Designing a minibinder against a MoaD/ThiS family protein

The surface this binder covers is a stretch of beta strands, a short helix and neighboring loops, with greasy, polar and charged side chains close together. It belongs to a MoaD/ThiS family protein from Thermoprotei.

Target sequence: MARVRVRFYGRLVDIVGEREMELDGVEKLSDVYEKLKEKLGKKARLIFEETGEPRTGIIVVINGEAASFRGGKEAKLSHGDSITLDSIDVIQVEGGG

Starting binder, a helical protein of 93 residues: SWEERFVKRFIKRLNKLYRQGLISDEEYKELLAAGGAFRIFAREPPDDKKTRKRLEKFLKEVEKLQAKAKNRYVRKAAYFLIRAIRRILYELQ

Here is the predicted structure of the unmutated complex.
């Protein structure tokens, strides 16, 4: 069980309503996602896919490392870890061409 | 800053490649994640020895991504990101 800091940038600050928060009782990144989903209620779909993964354009970094390099949602967390979420404006793709 | 300008150009290039069908959904998402991580580094306050170690680790992960990529456009995008990370590392010394 770890205590971690979560920081938000861009549109995520408006969606979450905070620039930063602390979360207790997490062991892996998916636990952070679940706690965020609980706080967000219906707004969770603005950040997360139905599968529980972040939507395209949502960037998740653990201690400066892209979450995908550390096992994605299964990445193990340690006490004092810093998790950053950011939103990049992506072009809506309706057909590639 | 040069970092912000780089990220803007990097993302614009990825969007163009994706729109043209030159990179897959998975490749696009992977490169966006890498570019986004670089943007976060560029926005964090100037840092100490931990920032350098974090960037060295990030550099190795992007080099791994480049080495595994069979798509020349993915390798080229990774190449530019690697150069940008190395520039920051040089400036920290």
């Amino acid at each position: 069980m770890a205590r971690v800091r979560v920081r938000f940038y861009g549109r995520l600050v408006d969606i979450v309503g905070e620039r930063e928060m602390e979360l207790d009782g997490v062991e892996k990144l998916s636990d952070v996602y679940e706690k965020l989903k609980e706080k967000l209620g219906k707004k969770a779909r603005l950040i997360f896919e139905e599968t529980g993964e972040p939507r395209t354009g949502i960037i998740v970094v653990i201690n400066g490392e892209a979450a995908s390099f550390r096992g994605g949602k299964e990445a193990k967390l340690s006490h004092g870890d810093s998790i950053t979420l950011d939103s990049i404006d992506v072009i809506q793709v309706e057909g590639g061409g | 800053s040069w970092e912000e300008r780089f990220v803007k150009r990097f993302i614009k290039r990825l969007n163009k490649l994706y729109r043209q069908g030159l990179i897959s959904d998975e490749e696009y998402k992977e490169l966006l994640a890498a570019g986004g991580a670089f943007r976060i580094f560029a926005r964090e306050p100037p840092d100490d020895k931990k920032t350098r170690k974090r960037l060295e680790k990030f550099l190795k992960e992007v080099e791994k991504l480049q080495a595994k990529a069979k798509n020349r456009y993915v390798r080229k995008a990774a190449y530019f990101l690697i150069r940008a990370i190395r520039r920051i590392l040089y400036e920290l010394q």

All structures and effects here are computed, not measured, with each outcome resting on how a structure prediction model scores the interface. Every round makes replacements in the binder and is compared with the baseline, the best design up to that point.

Q: What happens when Ala33 goes to Glu and Ala34 to Leu, both in the binder's second helix?

A: The result is a better predicted binder and becomes the baseline. Both alanines only graze the target. Glu33 lies against target Ala66 and hydrogen bonds to the backbone and side chain of target Ser68, while Leu34 rests on target Phe69. The longer side chains probably fill unused space, though either could account for the gain.

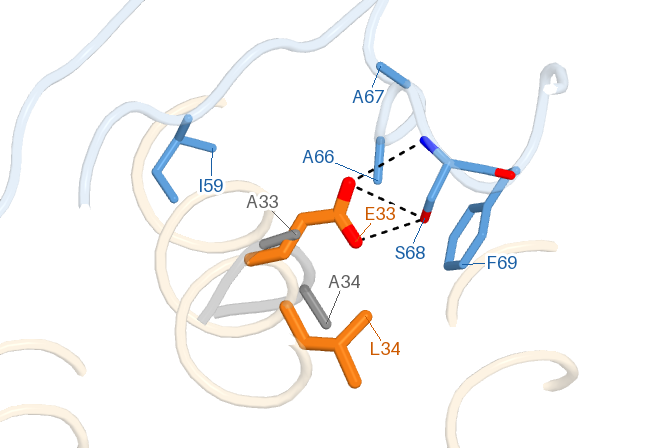
Ala33 to Glu and Ala34 to Leu near target Ala66, Ser68 and Phe69, with old side chains gray, new ones orange and target residues blue. Each close-up shows one of several predicted models, with close polar atoms joined by dashes; a bond that most other predictions lack is treated as absent in the text.

Q: How about Lys8 to Ala, Arg43 to Tyr and Leu55 to Phe?

A: This design is inferior by the score. Binder positions 8 and 55 make no lasting contact before or after. Position 43, in the second helix, trades a salt bridge with target Asp86 for packing on target Tyr9. Losing the charge pair is the likeliest cost.

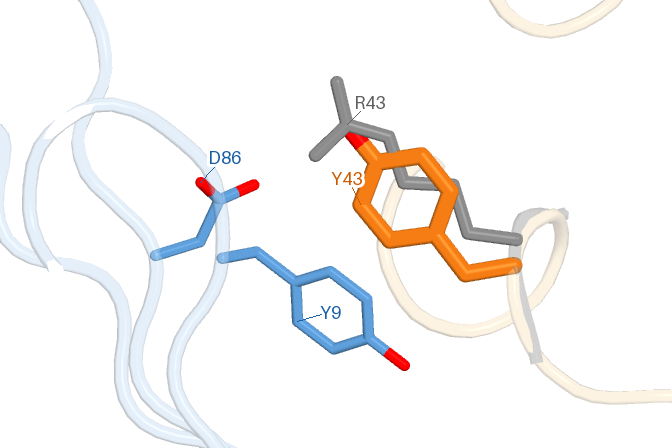
Arg43 to Tyr, with target Tyr9 and Asp86.

Q: What follows from Tyr18 to Thr, Tyr28 to Trp and Arg54 to Ser?

A: A poorer predicted binder. In the first helix, Thr18 loses the tyrosine's packing on target Ile91 and Val93. Trp28 lies on target Thr56 and Val90 but gives up a hydrogen bond to the backbone of target Ile91. In the third helix, Ser54 hardly reaches target Asn63, to which the arginine hydrogen bonds. Any of these losses could matter.

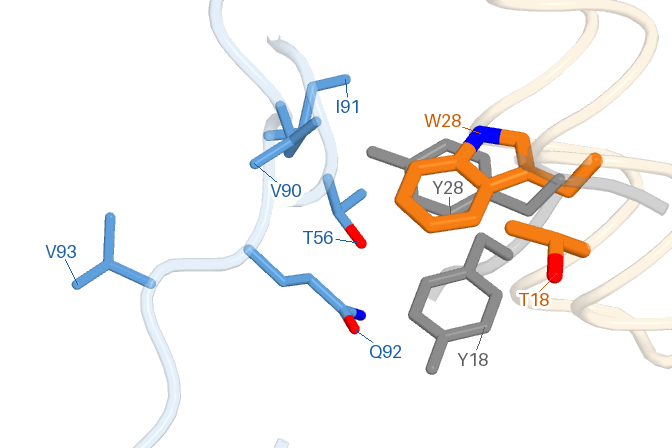
Tyr28 to Trp and Tyr18 to Thr, with target Thr56, Val90, Ile91 and Val93.

Q: Suppose Arg39 goes to Glu and Glu61 to Pro?

A: The design is far inferior by the score, and the model cannot place it reliably. In the baseline, Arg39 of the second helix forms a salt bridge with target Asp86 and hydrogen bonds to the backbone of target Ser87. Glutamate would set like charges together there, while proline may distort the third helix where it meets target Phe69.

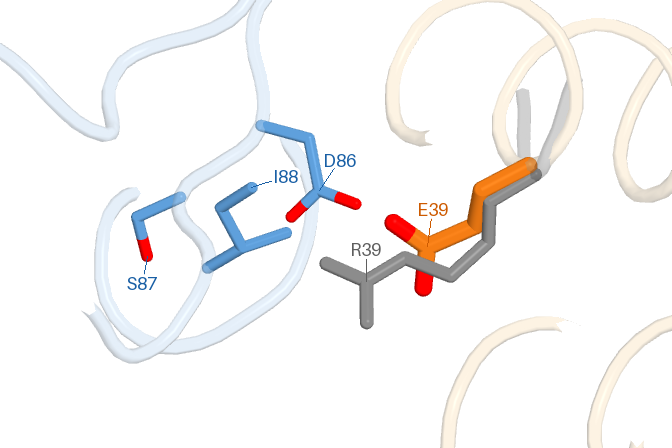
Arg39 to Glu, with target Asp86, Ser87 and Ile88.

Q: And Lys29 to Tyr with Glu61 to Trp?

A: This makes a much poorer predicted binder. Binder position 29 still touches target Thr56, and position 61 still touches target Phe69. The rings may be too bulky, but the contacts do not explain the drop.

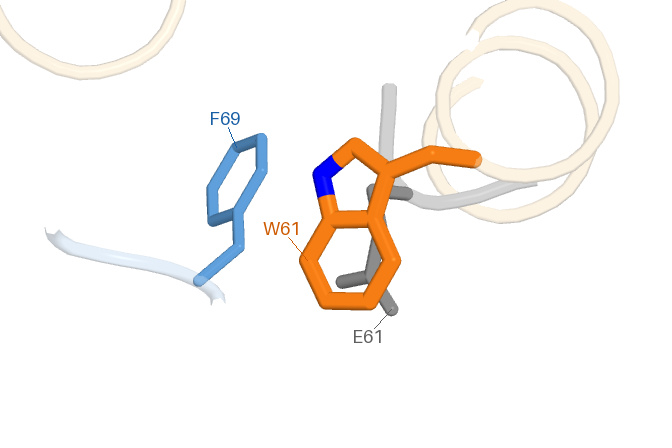
Glu61 to Trp, with target Phe69.

Q: What do Ile11 to Val, Arg54 to Thr and Glu61 to Gln bring?

A: Together they are superior by the score, and all are kept. Val11 maintains the first helix's contact with target Ile88. Thr54 only skims target Asn63 and Gly64, so the arginine's hydrogen bond appears dispensable. Gln61 stays on target Phe69 and removes a negative charge that, in the starting design, lies near target Glu65. Reduced repulsion is a plausible reason, though it is not tested alone.

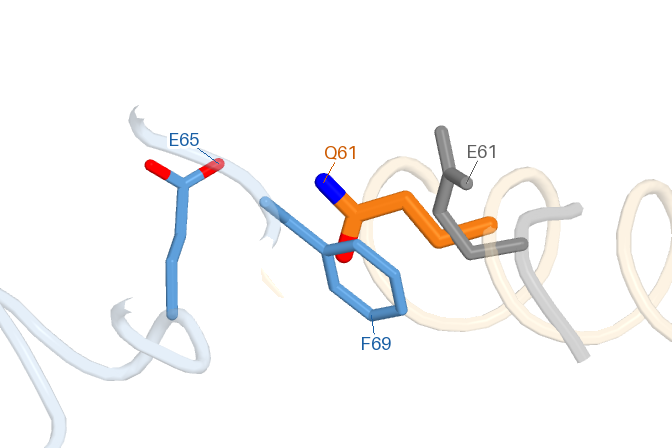
Glu61 to Gln, with target Glu65 and Phe69.

Q: What if Ile40 goes to Asp and Gln61 to Ile?

A: We get a far poorer predicted binder, with no dependable placement on the target. Ile40, in the second helix, normally sits on the strands, against target Ile59, Val61, Thr84 and Asp86. Aspartate would bury a charge on that partly greasy patch, next to another acid. That seems the main problem, although Ile61 may contribute.

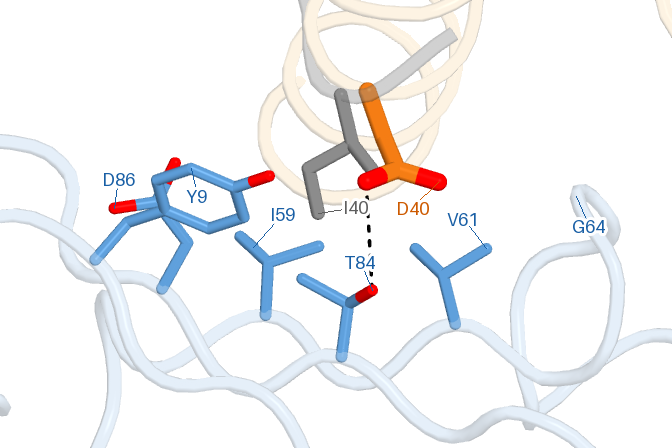
Ile40 to Asp, with target Ile59, Val61, Thr84 and Asp86.

Q: How does the binder fare with Asp25 to Leu and Arg39 to Met?

A: It comes out inferior by the score. Leu25 gains contact with target Val93, and Met39 lies along target Asp86 and Ile88. Methionine cannot make the arginine's salt bridge or backbone hydrogen bond, however, and the greasy contacts apparently do not compensate.

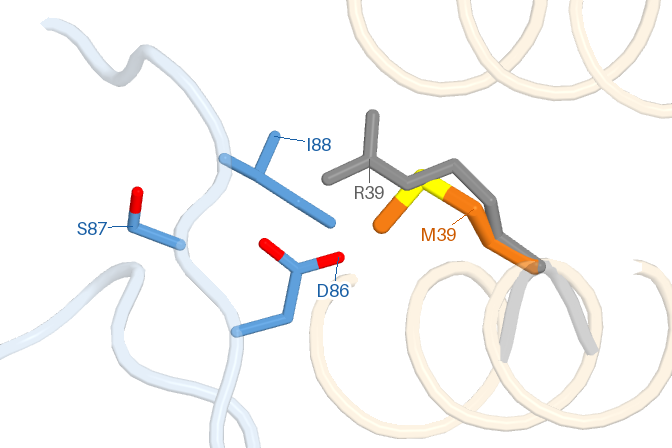
Arg39 to Met, with target Asp86, Ser87 and Ile88.

Q: What comes of Tyr18 to Arg and Arg43 to Leu?

A: They yield a poorer predicted binder. Arg18 keeps the contact with target Val93 and adds target Ile91. Leu43, like the earlier tyrosine, settles on target Tyr9 and loses the salt bridge with target Asp86. The repeated pattern suggests that charge matters at this position.

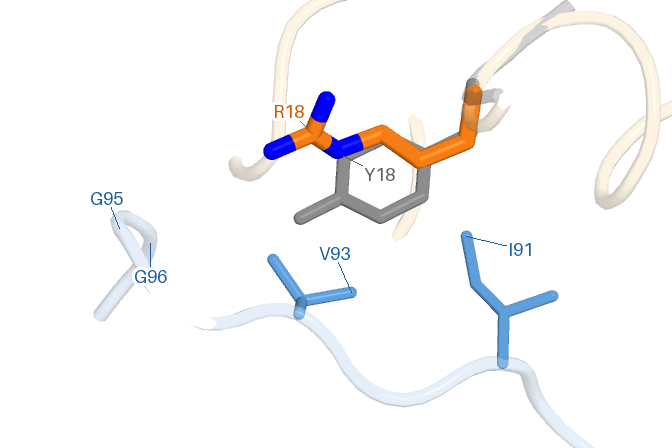
Tyr18 to Arg, with target Ile91 and Val93.

Q: Where do Leu32 to Asn and Ala37 to Gly lead?

A: To a design far inferior by the score, whose position on the target is uncertain. Leu32 had packed on target Val90, a poor partner for polar asparagine. Ala37 had lightly touched target Ile59, Val61 and Ala66, and glycine removes that methyl group and may loosen the second helix.

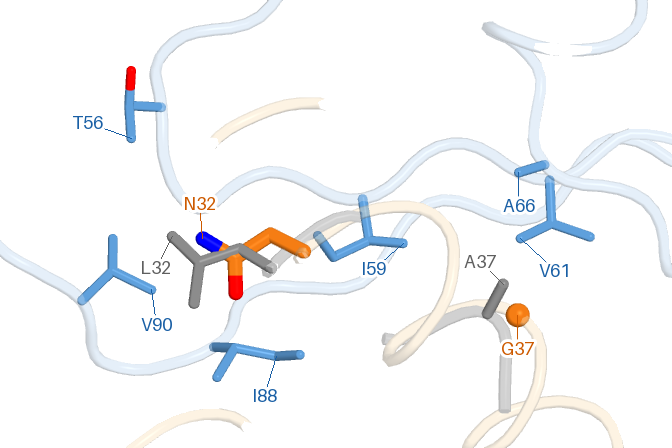
Leu32 to Asn and Ala37 to Gly, with target Ile59, Val61, Ala66 and Val90.

Q: What is the effect of Asp25 to Asn and Glu44 to Met?

A: The design is about level by the score, so the baseline stands. Asn25 loses a faint touch on target Gly95. In the loop after the second helix, Met44 gives up a salt bridge with target Arg7 and hydrogen bonds to target Tyr9 and Thr84. Either these are dispensable, or new packing of binder Phe41 on target Val61 and Gly64 offsets them.

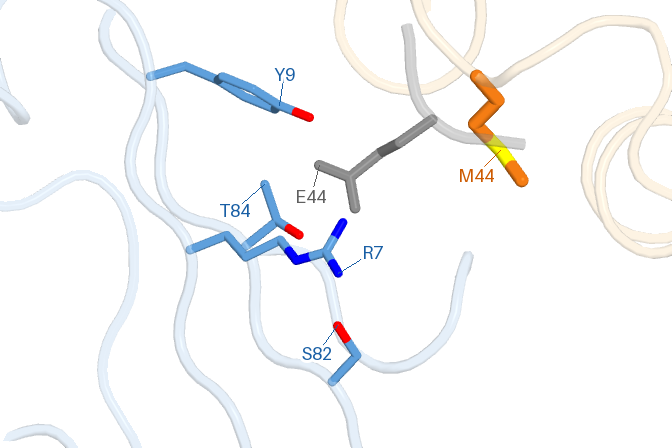
Glu44 to Met, with target Arg7, Tyr9 and Thr84.

Q: How about Glu30 to Lys and Lys50 to Val?

A: The pair gives a better predicted binder and is carried forward. Glu30 has no stable contact, whereas Lys30 reaches from the second helix to hydrogen bond with target Ser68 and lie on target Phe69. Binder loop position 50 has no consistent partner either way in this comparison, so Lys30 is the more visible explanation.

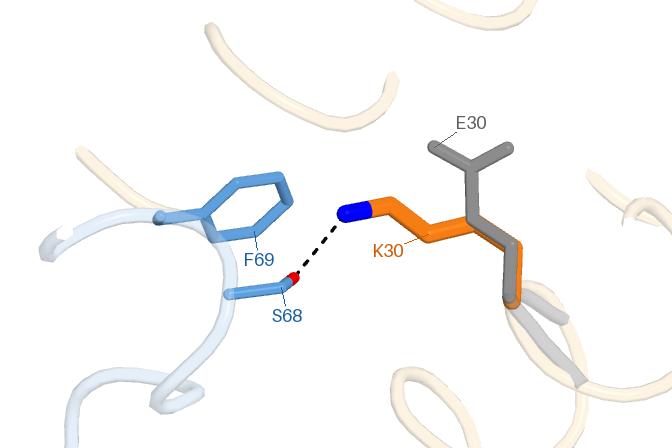
Glu30 to Lys, with target Ser68 and Phe69.

Q: What happens with Glu33 to Ser, Arg39 to Lys and Glu44 to Asp?

A: By the score, the design is far inferior. Lys39 preserves the arginine's salt bridge and hydrogen bond, but Asp44 loses target Arg7. Ser33 still bonds to target Ser68, yet no longer reaches target Ala66 or the backbone of target Ala67 and Ser68. Binder Lys30 and Phe58 also lose contacts with that short helix. Since giving up Glu44 was tolerated earlier, shortening Glu33 is the stronger suspect.

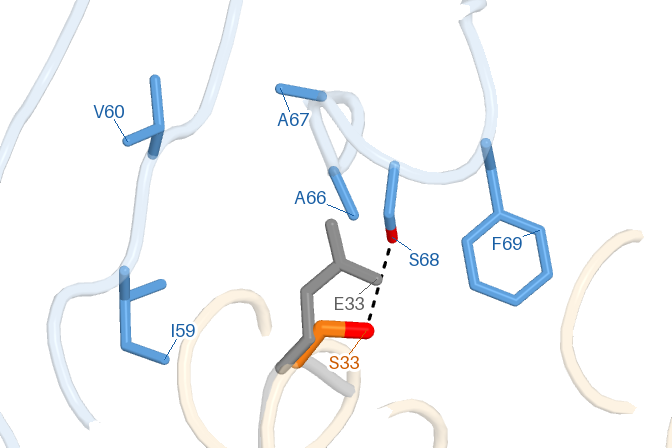
Glu33 to Ser, with target Ala66, Ala67, Ser68 and Phe69.

Q: And Ala37 to Val, Arg39 to His and Lys57 to Asn?

A: These produce a poorer predicted binder. Val37 packs on target Ala66. His39 hydrogen bonds to target Asp86 but loses the backbone of target Ser87, and Asn57, in the third helix, hydrogen bonds to target Glu65. Both stand in for salt bridges, which probably suit these acids better.

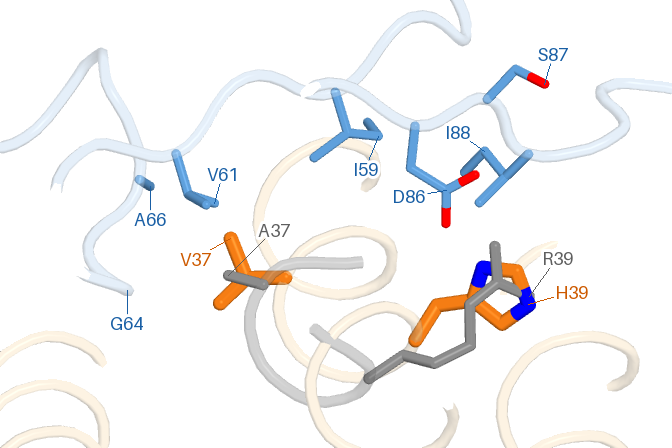
Arg39 to His and Ala37 to Val, with target Ala66, Asp86, Ser87 and Ile88.

Q: Suppose Arg39 goes to Ala, Glu44 to Asp and Lys57 to Asp?

A: A far poorer predicted binder results. This time Asp44 keeps the salt bridge with target Arg7. But Ala39 loses hold of target Asp86 and Ser87, and Asp57 puts a negative charge beside target Glu65. Removing one attraction and reversing another likely explains the fall.

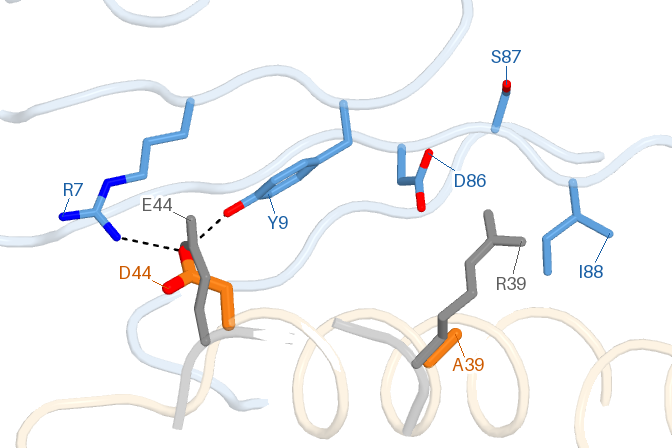
Glu44 to Asp and Arg39 to Ala, with target Arg7, Tyr9, Asp86 and Ser87.

Q: What do Gln61 to Asn and the binder's Ile88 to Lys do?

A: They make a design superior by the score, and both are kept. Asn61 remains on target Phe69, and binder position 88, in the fourth helix, has no regular contact either way. Elsewhere, binder Glu33 and Ala37 gain packing on target Ser68 and Ala66 respectively, and binder Lys49 bonds to the backbone of target Gly80. The binder may seat more snugly, but the cause is unclear.

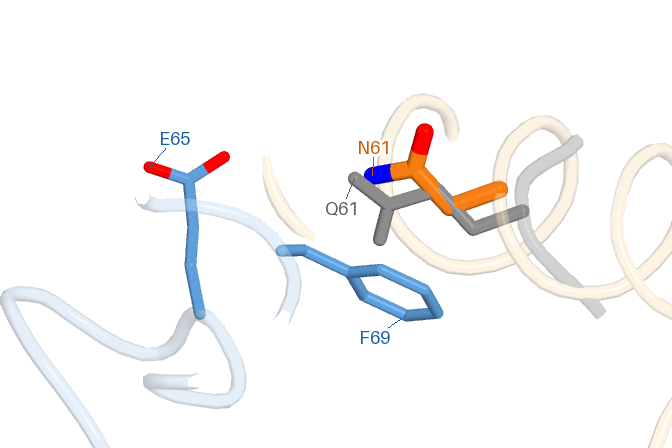
Gln61 to Asn, with target Glu65 and Phe69.

That design is the best overall, and a far better predicted binder than the start. It carries Val11, Lys30, Glu33, Leu34, Val50, Thr54, Asn61 and Lys88. In its confidently modelled interface, Val50 now lies on target Asn63 and Gly64.

Final binder: SWEERFVKRFVKRLNKLYRQGLISDEEYKKLLELGGAFRIFAREPPDDKVTRKTLEKFLKNVEKLQAKAKNRYVRKAAYFLIRAIRRKLYELQ

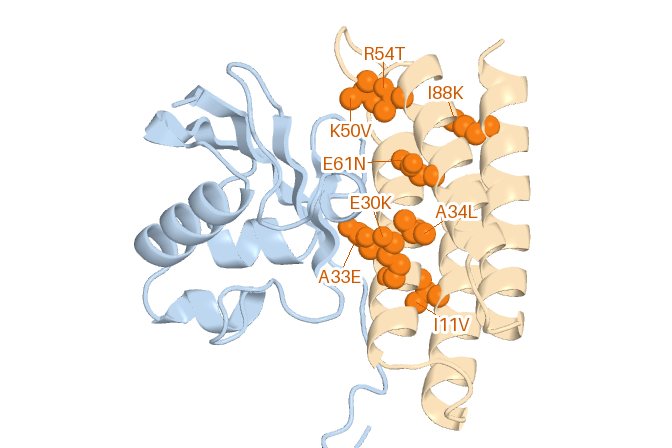
The final complex, with the target pale blue, the binder pale orange and side chains that differ from the start as orange spheres.

What, then, does this target want? Because replacements always came in groups, the lessons for single positions are inferences. The predictions favor a second helix with greasy Ile40 on target Ile59 and Val61, and Leu32 on target Val90. They favor positive partners for the target's acids: Arg39 and Arg43 at Asp86, and Lys57 at Glu65. Every design that replaces Arg39 is inferior by the score, even the one with lysine.

At the target's short helix, the predictions favor long side chains, with Glu33 and Lys30 hydrogen bonding around target Ser68, and Leu34 and Phe58 covering target Phe69. Binder position 61 does best with a neutral amide, while Glu44 and Arg54 appear replaceable. The choices to avoid are acids facing target Asp86 or Glu65, polar residues at binder positions 32 and 40, a short side chain at 33, and proline or glycine within the contacting helices.